The target is a bacterial YgiT-type zinc finger domain-containing protein.

Target sequence: MKITKSHNLCPLCGGTKKKGKTIFAVDLGFGVVVVREVPATVCSQCGADWIGDSVAKKLEKIVEEARKRHNLVEVMSLSK

Starting nanobody, numbered sequentially along the chain: QVQLVESGGGLVQAGGSLRLSCAASGATAILRDMTWFRQAPGKEREFVAAVNLNTGSTTYLPSVKGRFTISRDNAKNTVYLQMSSLKPEDTAVYYCGGSYNSGPLPDDDNGYWGQGTQVTVSS

Here is the predicted structure of the unmutated complex.
């Protein structure tokens, strides 16, 4: 199944995708978790990001632990 | 891991309505977008609608805008596609996708996909 035609072009805007860092944020209802310095491929034109599976697994654990703590706001960095 | 299961497809006459459902299970808290795609026989898969799970912002294929509405049930980890004023050209298998990307479109292998549900619109 093929959604996009080019591996290095953004399917949303046609800009170039490059390795970089992004901010991952989710709203859990009772609070918000923000993770900075997340490795991703980022579109240089529109800022859309694509996070790989291994990084996503780390984010899963971070979010699930934050769900248990029920803090109003959590902010952390993957690079630290 | 996230699993997605579509339902609600079927046969309907032109002008009719259907509501598709996409139920997500597993590690769903990391999802940032859910998207509907469709594929008719002999054609490429086509984007239909997406919703950003943090903001609620929606995006639609121009040809379905005003006829289709994507929505989310916060309590059920379920996304819906309400389809009205259906036309024969809407006939396709409809797929639900979920991603941890920030955009409404999945990359090839950066998300999760369901099995699809058939929608057939007769004239």
């Amino acid at each position: 199944m093929k959604i996009t035609k080019s591996h290095n072009l953004c399917p949303l805007c046609g800009g170039t995708k490059k390795k970089g860092k992004t901010i991952f944020a989710v709203d859990l209802g009772f609070g918000v978790v923000v993770v900075r310095e997340v490795p991703a491929t980022v579109c240089s034109q529109c800022g859309a990001d694509w996070i790989g599976d291994s990084v996503a697994k780390k984010l899963e654990k971070i979010v699930e632990e934050a769900r248990k703590r029920h803090n109003l706001v959590e902010v952390m960095s993957l690079s630290k | 891991q996230v699993q997605l299961v579509e339902s609600g497809g079927g046969l309907v006459q032109a002008g009719g309505s259907l509501r598709l459902s996409c139920a997500a299970s597993g590690a769903t808290a990391i999802l940032r977008d859910m998207t509907w795609f469709r594929q008719a026989p002999g054609k490429e898969r086509e984007f239909v609608a997406a919703v950003n799970l943090n903001t609620g912002s929606t995006t639609y294929l121009p040809s379905v805008k005003g006829r289709f509405t994507i929505s989310r049930d916060n309590a059920k980890n379920t996304v819906y596609l309400q389809m009205s004023s259906l036309k024969p050209e809407d006939t396709a298998v409809y797929y639900c996708g979920g991603s941890y990307n920030s955009g409404p479109l999945p990359d090839d292998d950066n998300g999760y996909w369901g099995q699809g549900t058939q929608v057939t619109v007769s004239s």

Nothing here was measured, and every structure and outcome is a computed prediction.

## Round 1: Positions 102 and 112

With S102->L and Y112->E, the binder is predicted to bind less readily than the starting design. Its S102, in CDR3, hydrogen-bonds to the target's D49 through both backbone and side chain, whereas Y112 only grazes the target's E60. The variant has no reliable pose. Leucine lacks serine's hydroxyl and glutamate could repel E60, so either replacement may be responsible. The starting design remains the working design.

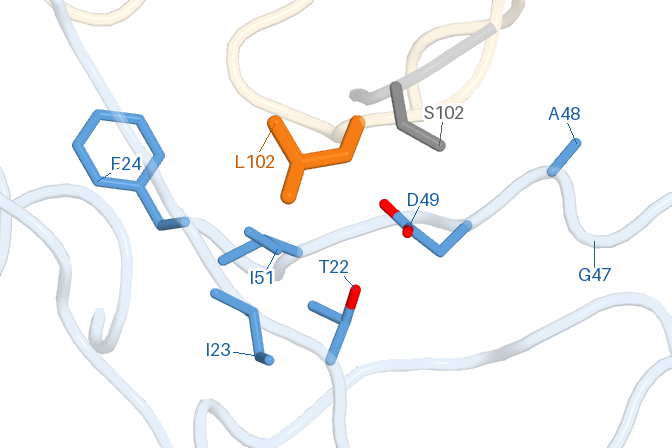
S102->L near target residues F24, A48 and D49, with the old side chain gray, the new one orange and the target's residues blue. Dashes in these pictures mark polar contacts in a single prediction; a bond that most other predictions lack is treated as absent in the text.

## Round 2: Position 54

The predicted consequence of N54->V is preserved binding. The binder's N54, in CDR2, only brushes the target's A25, and valine makes no lasting contact. Little seems to be at stake, and the working design is unchanged.

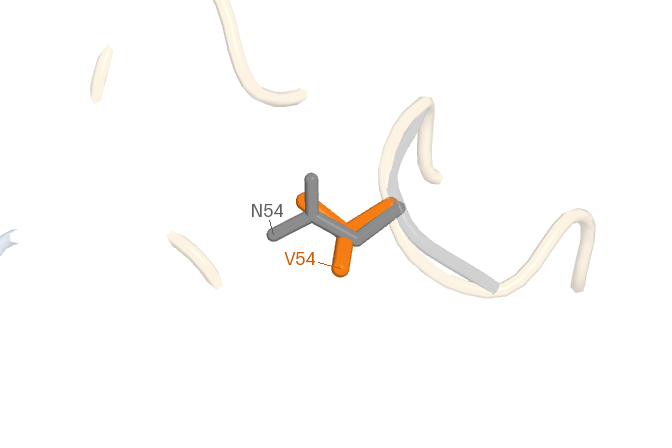
N54->V, with the old binder laid onto the new pose and no target residue close enough to draw.

## Round 3: Positions 105 and 107

Once L105->N and D107->N are made in CDR3, the binder is expected to grip about as tightly as the working design. Packing against the target's P11 gives way to a glancing contact with W50, and the salt bridge from position 107 to the target's K17 disappears. The binder's A27 also leaves the target's E60. These contacts appear dispensable, but neither replacement is kept.

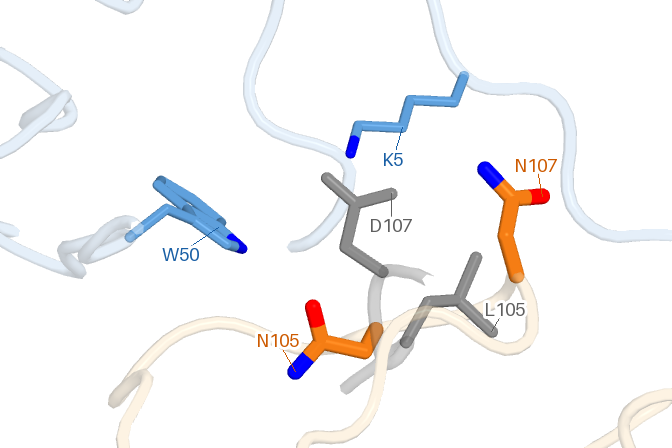
L105->N and D107->N near target residues K5 and W50, with the old binder laid onto the new pose.

## Round 4: Positions 30, 32 and 110

Relative to the working design, I30->N, R32->H and N110->Y weaken the predicted association. In CDR1, I30 packs against the target's F24, L59 and E60, while R32 rests on F24 and forms a salt bridge with D49. N110, in CDR3, lightly touches the target's W50, I51 and G52.

No dependable pose emerges, and the set is dropped. Asparagine is a poor partner for a hydrophobic patch, and histidine is shorter than arginine and mostly uncharged, but the replacements cannot be judged separately.

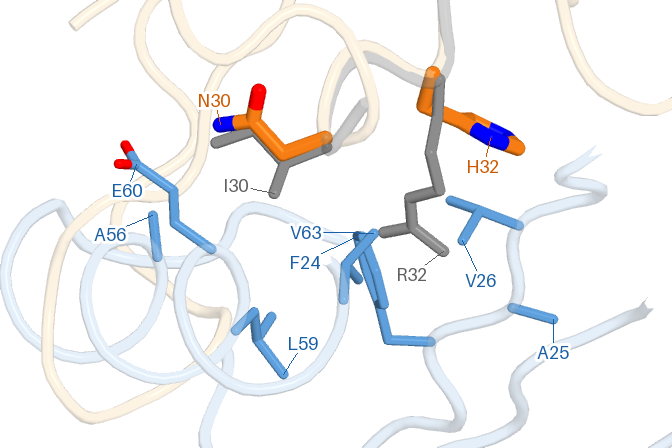
R32->H and I30->N near target residues F24, L59 and E60, with the variant laid onto the earlier design's pose.

## Round 5: Position 101

N101->S, when placed in the working design, shifts predicted binding favorably. Like asparagine, serine packs on the target's W50 and hydrogen-bonds to the backbone of I51. The differences lie further along CDR3: G103 gains a backbone-to-backbone hydrogen bond with the target's D49, and P104 gains packing on P11 and W50, while L105 leaves P11.

The smaller side chain plausibly lets the loop settle against the target's strand. This variant becomes the working design.

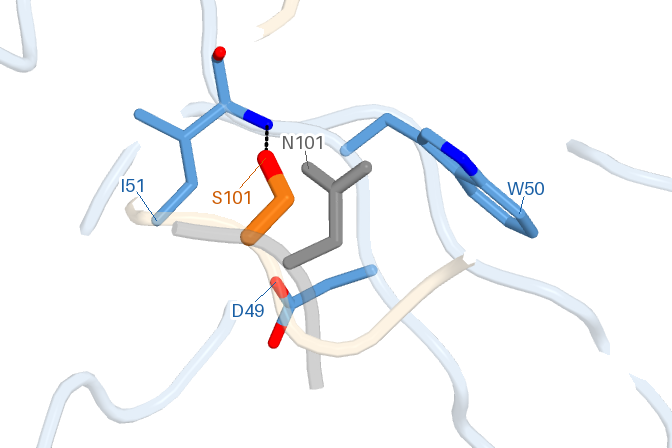
N101->S beside target residues D49, W50 and I51.

## Round 6: Position 104

The P104->V variant is predicted to keep the affinity of the working design. Proline packs on the target's P11, L12 and W50, whereas valine only skims L12. Meanwhile, the binder's I30 trades the target's L59 for V63. The proline's packing seems inessential, although P104 stays for now.

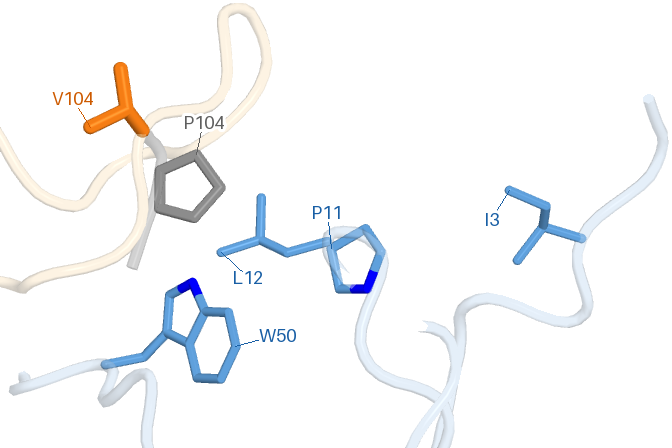
P104->V near target residues P11, L12 and W50.

## Round 7: Positions 31, 32 and 54

Carrying L31->V, R32->F and N54->S, the binder is predicted to bind far less readily. In the working design, L31 grazes the target's V26, R32 engages F24 and D49, and N54 now hydrogen-bonds to the backbone of the target's A25 and D27. The variant cannot be placed with confidence and is discarded.

Phenylalanine could pack on F24 but cannot pair with an acid. Together with round 4, this suggests that R32 matters, though neither round isolates it.

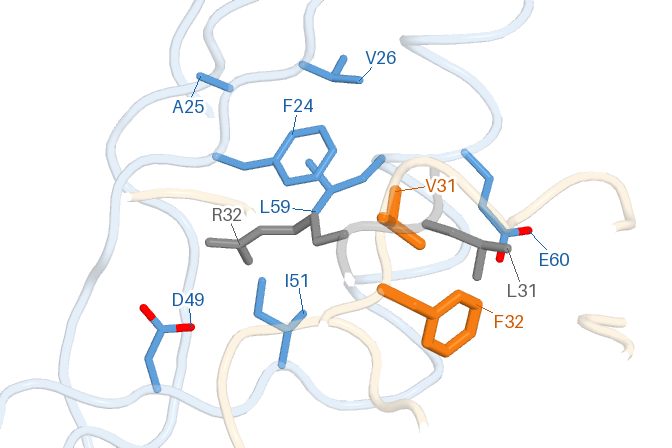
R32->F and L31->V near target residues F24, V26 and D49.

## Round 8: Position 105

The computed effect of L105->D is to preserve binding. Leucine now makes only marginal contact with the target's I3, and aspartate is similarly marginal at K17 and W50. The binder's P104 loses its packing on W50 without evident cost. The working design retains L105.

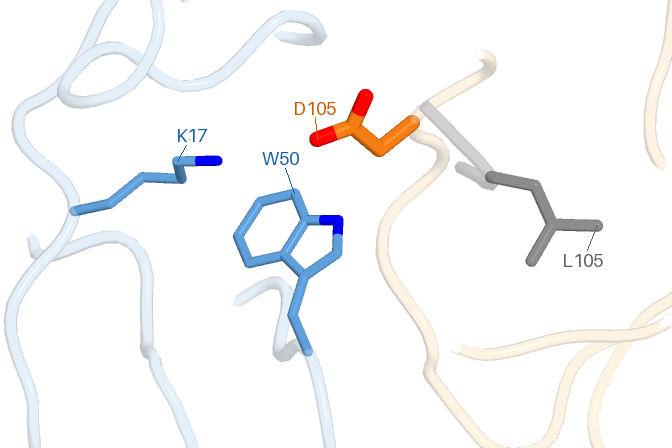
L105->D near target residues K17 and W50.

## Round 9: Position 27

After A27->H in CDR1, the predicted grip is about as tight as that of the working design. Alanine packs on E60 of the target's helix, and the larger histidine reaches E64 as well. The extra contact with these flexible, polar side chains apparently adds little, and A27 stays.

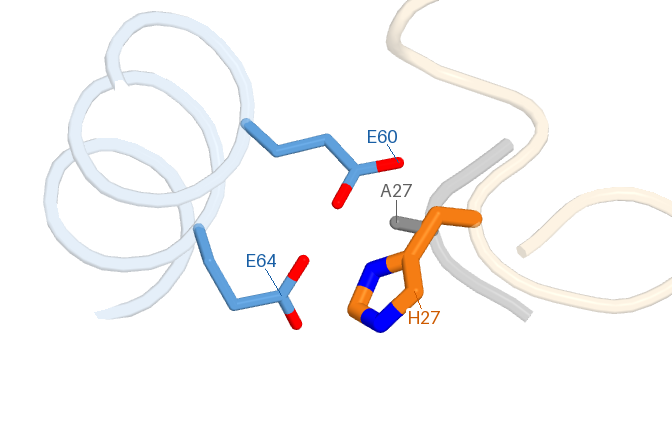
A27->H beside target residues E60 and E64.

## Round 10: Positions 100, 106 and 109

Compared with the working design, Y100->D, P106->I and D109->M greatly weaken the predicted association. The ring of Y100 packs on the target's I51 and A56, and the residue hydrogen-bonds to D53. The binder's P106 and D109 merely brush the target's I3 and D53, respectively.

The variant has no reliable pose and is dropped. Aspartate at 100 is the natural suspect, since it removes the ring and brings negative charge toward D53, but the other replacements could also disturb CDR3.

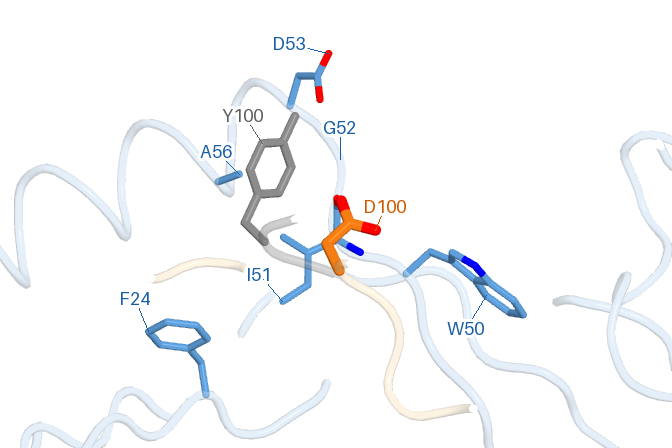
Y100->D near target residues I51, D53 and A56.

## Round 11: Position 102

Introducing S102->R shifts predicted binding unfavorably. Serine's hydrogen bonds to the target's D49 give way to an uncertain pose, even though arginine might seem a good partner for an acid. As with leucine in round 1, the site probably needs a compact hydroxyl-bearing residue more than a long side chain. The working design keeps S102.

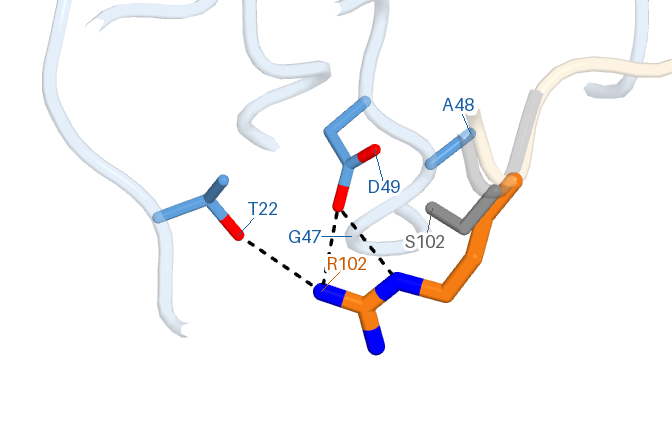
S102->R near target residues G47, A48 and D49.

## Round 12: Position 100

The Y100->L variant is predicted to lose much of its affinity. With no trustworthy pose, neither the packing on the target's I51 and A56 nor the hydrogen bond to D53 can be confirmed. This lone replacement shows that hydrophobicity is not enough here. Tyrosine, which stays, probably suits the site by combining a broad ring with a polar tip.

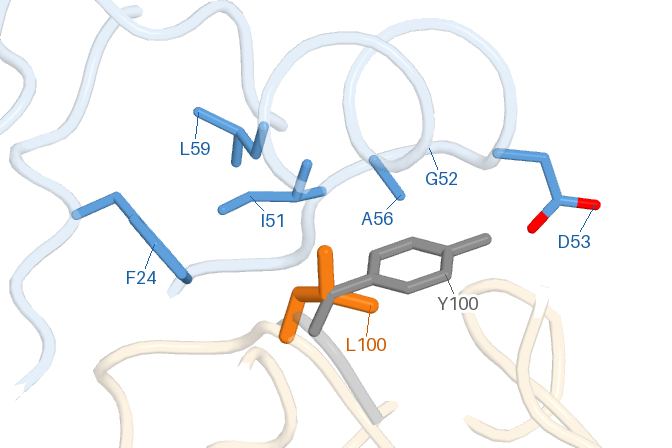
Y100->L near target residues I51, D53 and A56.

## Round 13: Positions 52, 102 and 104

With N52->L, S102->T and P104->V, the binder is predicted to bind more readily. Position 52, in CDR2, makes no lasting target contact before or after. Threonine preserves serine's hydrogen bonds to the target's D49, consistent with a need for a small hydroxyl-bearing residue. Valine gives up proline's packing and only grazes the target's W50, but the binder's G103 gains a backbone hydrogen bond to W50, and L105 returns to the target's P11.

P104->V alone was neutral in round 6, and no single replacement can be credited. All three enter the working design.

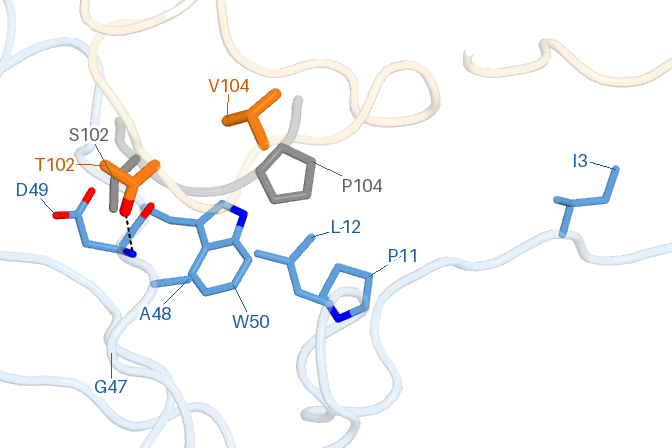
S102->T and P104->V near target residues P11, L12, D49 and W50.

## Round 14: Positions 29 and 105

The predicted consequence of A29->S with L105->D is greatly weakened binding. In CDR1, alanine lightly touches the target's V26, L28 and V63, whereas serine hydrogen-bonds to R67. Aspartate at 105 still packs on the target's P11, but the binder's G103 loses its bond to W50. These modest changes do not explain so large a loss. Neither replacement is kept.

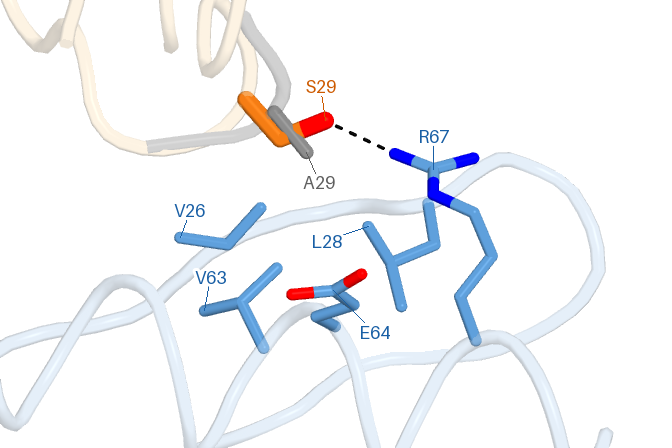
A29->S near target residues L28, V63 and R67.

## Round 15: Positions 29 and 55

Once A29->S and T55->G are made, the binder is expected to grip more loosely than the working design. S29 again bonds to the target's R67, and position 55, in CDR2, has no steady target contact in either form. Glycine may make the loop too flexible, but the contacts offer no explanation. The pair is set aside.

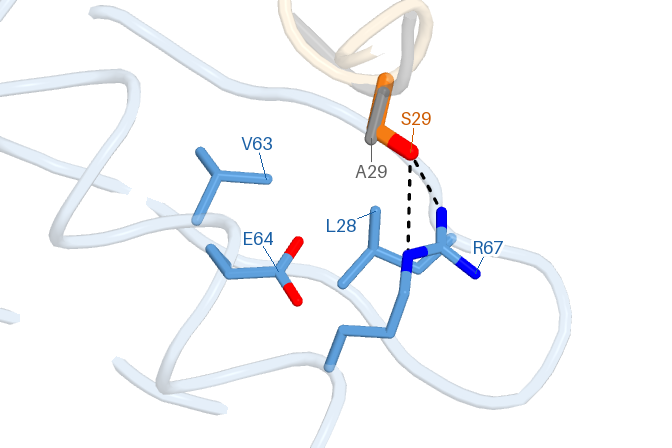
A29->S with target residues L28, V63, E64 and R67.

## Round 16: Positions 29 and 33

Relative to the working design, A29->S with D33->R strengthens the predicted association. S29 makes the same bond to the target's R67, while position 33, in CDR1, has no stable target contact before or after. The binder's T59 gains packing on the target's L12, but Q1, G103 and L105 lose their respective contacts with E60, W50 and P11.

The R67 bond also appears in two weaker variants, so it is a poor explanation. The charge reversal at 33 might act indirectly, near a target surface that carries several acids. Both replacements are carried forward.

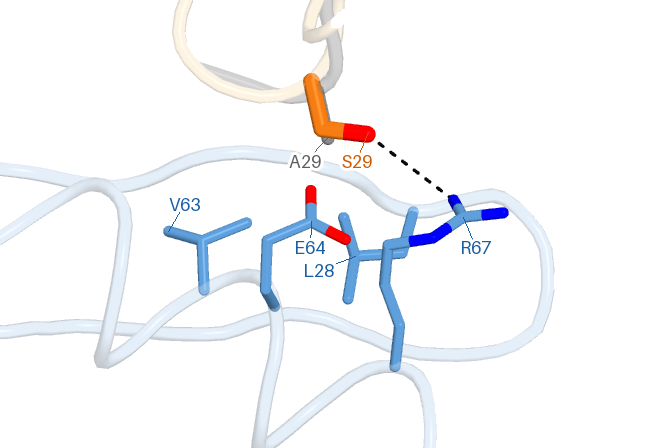
A29->S near target residues V63, E64 and R67.

## Round 17: Position 105

L105->D, placed in this working design, shifts predicted binding favorably. Leucine here packs on the target's W50 and aspartate scarcely touches it, so the contacts do not explain the gain. The same replacement was neutral in round 8 and part of a large loss in round 14, which suggests that its value depends on the surrounding sequence. D105 joins the working design.

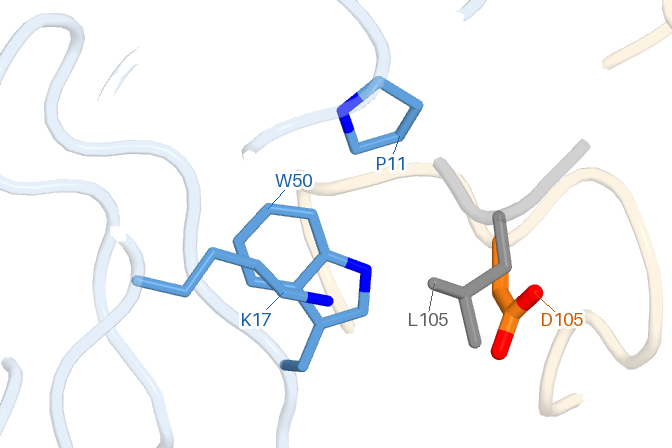
L105->D near target residues P11, K17 and W50.

## Round 18: Positions 101 and 106

The variant with S101->D and P106->G is predicted to lose affinity. Aspartate keeps the contacts with the target's W50 and I51 but puts negative charge beside D49. Glycine gives up proline's packing on the target's I3 and P11, retaining only a light touch on I3.

The binder's D105 gains a salt bridge to the target's K17 and both packs on and hydrogen-bonds to W50, evidently without compensating. Repulsion, lost packing or both may be responsible, and the working design stands.

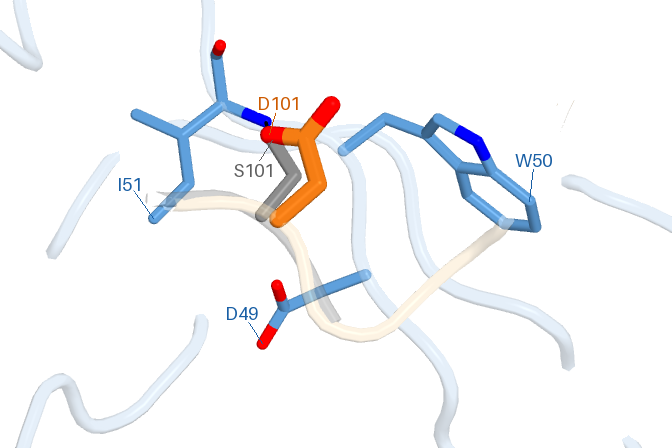
S101->D beside target residues D49, W50 and I51.

## Round 19: Position 29

With S29->A, the binder is predicted to bind much as before. The hydrogen bond to the target's R67 gives way to light contacts with V26, L28 and V63. That bond therefore seems to contribute little, which points toward D33->R as the useful replacement in round 16. The working design keeps S29.

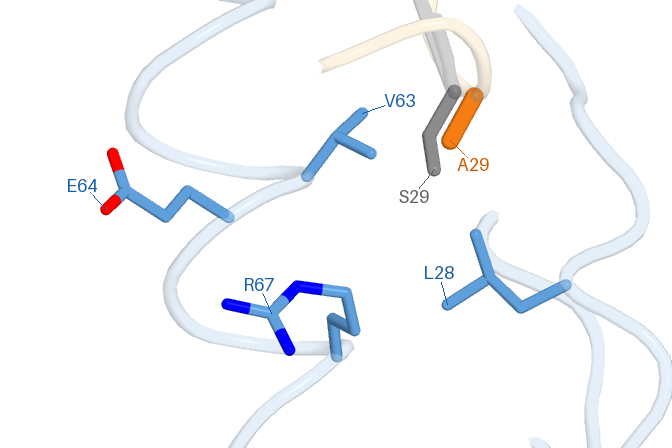
S29->A near target residues L28, V63 and R67.

## The final design

The best design is the one reached in round 17, combining A29->S, D33->R, N52->L, N101->S, S102->T, P104->V and L105->D. Its interface is modelled with confidence, and its predicted binding is far better than that of the starting design.

Final sequence: QVQLVESGGGLVQAGGSLRLSCAASGATSILRRMTWFRQAPGKEREFVAAVLLNTGSTTYLPSVKGRFTISRDNAKNTVYLQMSSLKPEDTAVYYCGGSYSTGVDPDDDNGYWGQGTQVTVSS

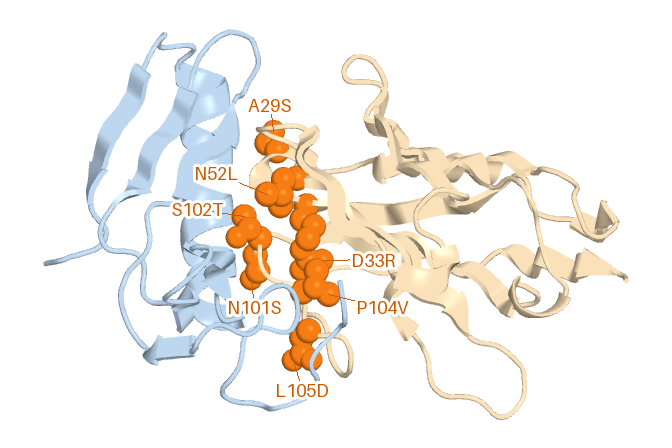
The whole final complex, with the target pale blue, the binder pale orange and the side chains that differ from the start as orange spheres.

The predictions favor a CDR3 that lies closely along the target's D49, W50 and I51, with the backbone of binder residues 102 to 104 supplying hydrogen bonds. They favor tyrosine at 100 against the target's I51, D53 and A56, a small neutral serine at 101, and serine or threonine at 102. In CDR1, they support hydrophobic I30 against the target's F24 and L59 and positively charged R32 at D49, although these were only replaced in groups. Proline at 106, against the target's I3 and P11, has similarly indirect support. Arginine at 33 and aspartate at 105 are favored in the final context, for reasons the contacts leave open.

The predictions disfavor losing the tyrosine at 100, placing a long side chain at 102 and, less certainly, putting an acid at 101 beside the target's D49. Added peripheral contacts, such as those with the target's E64 or R67, bring little predicted benefit.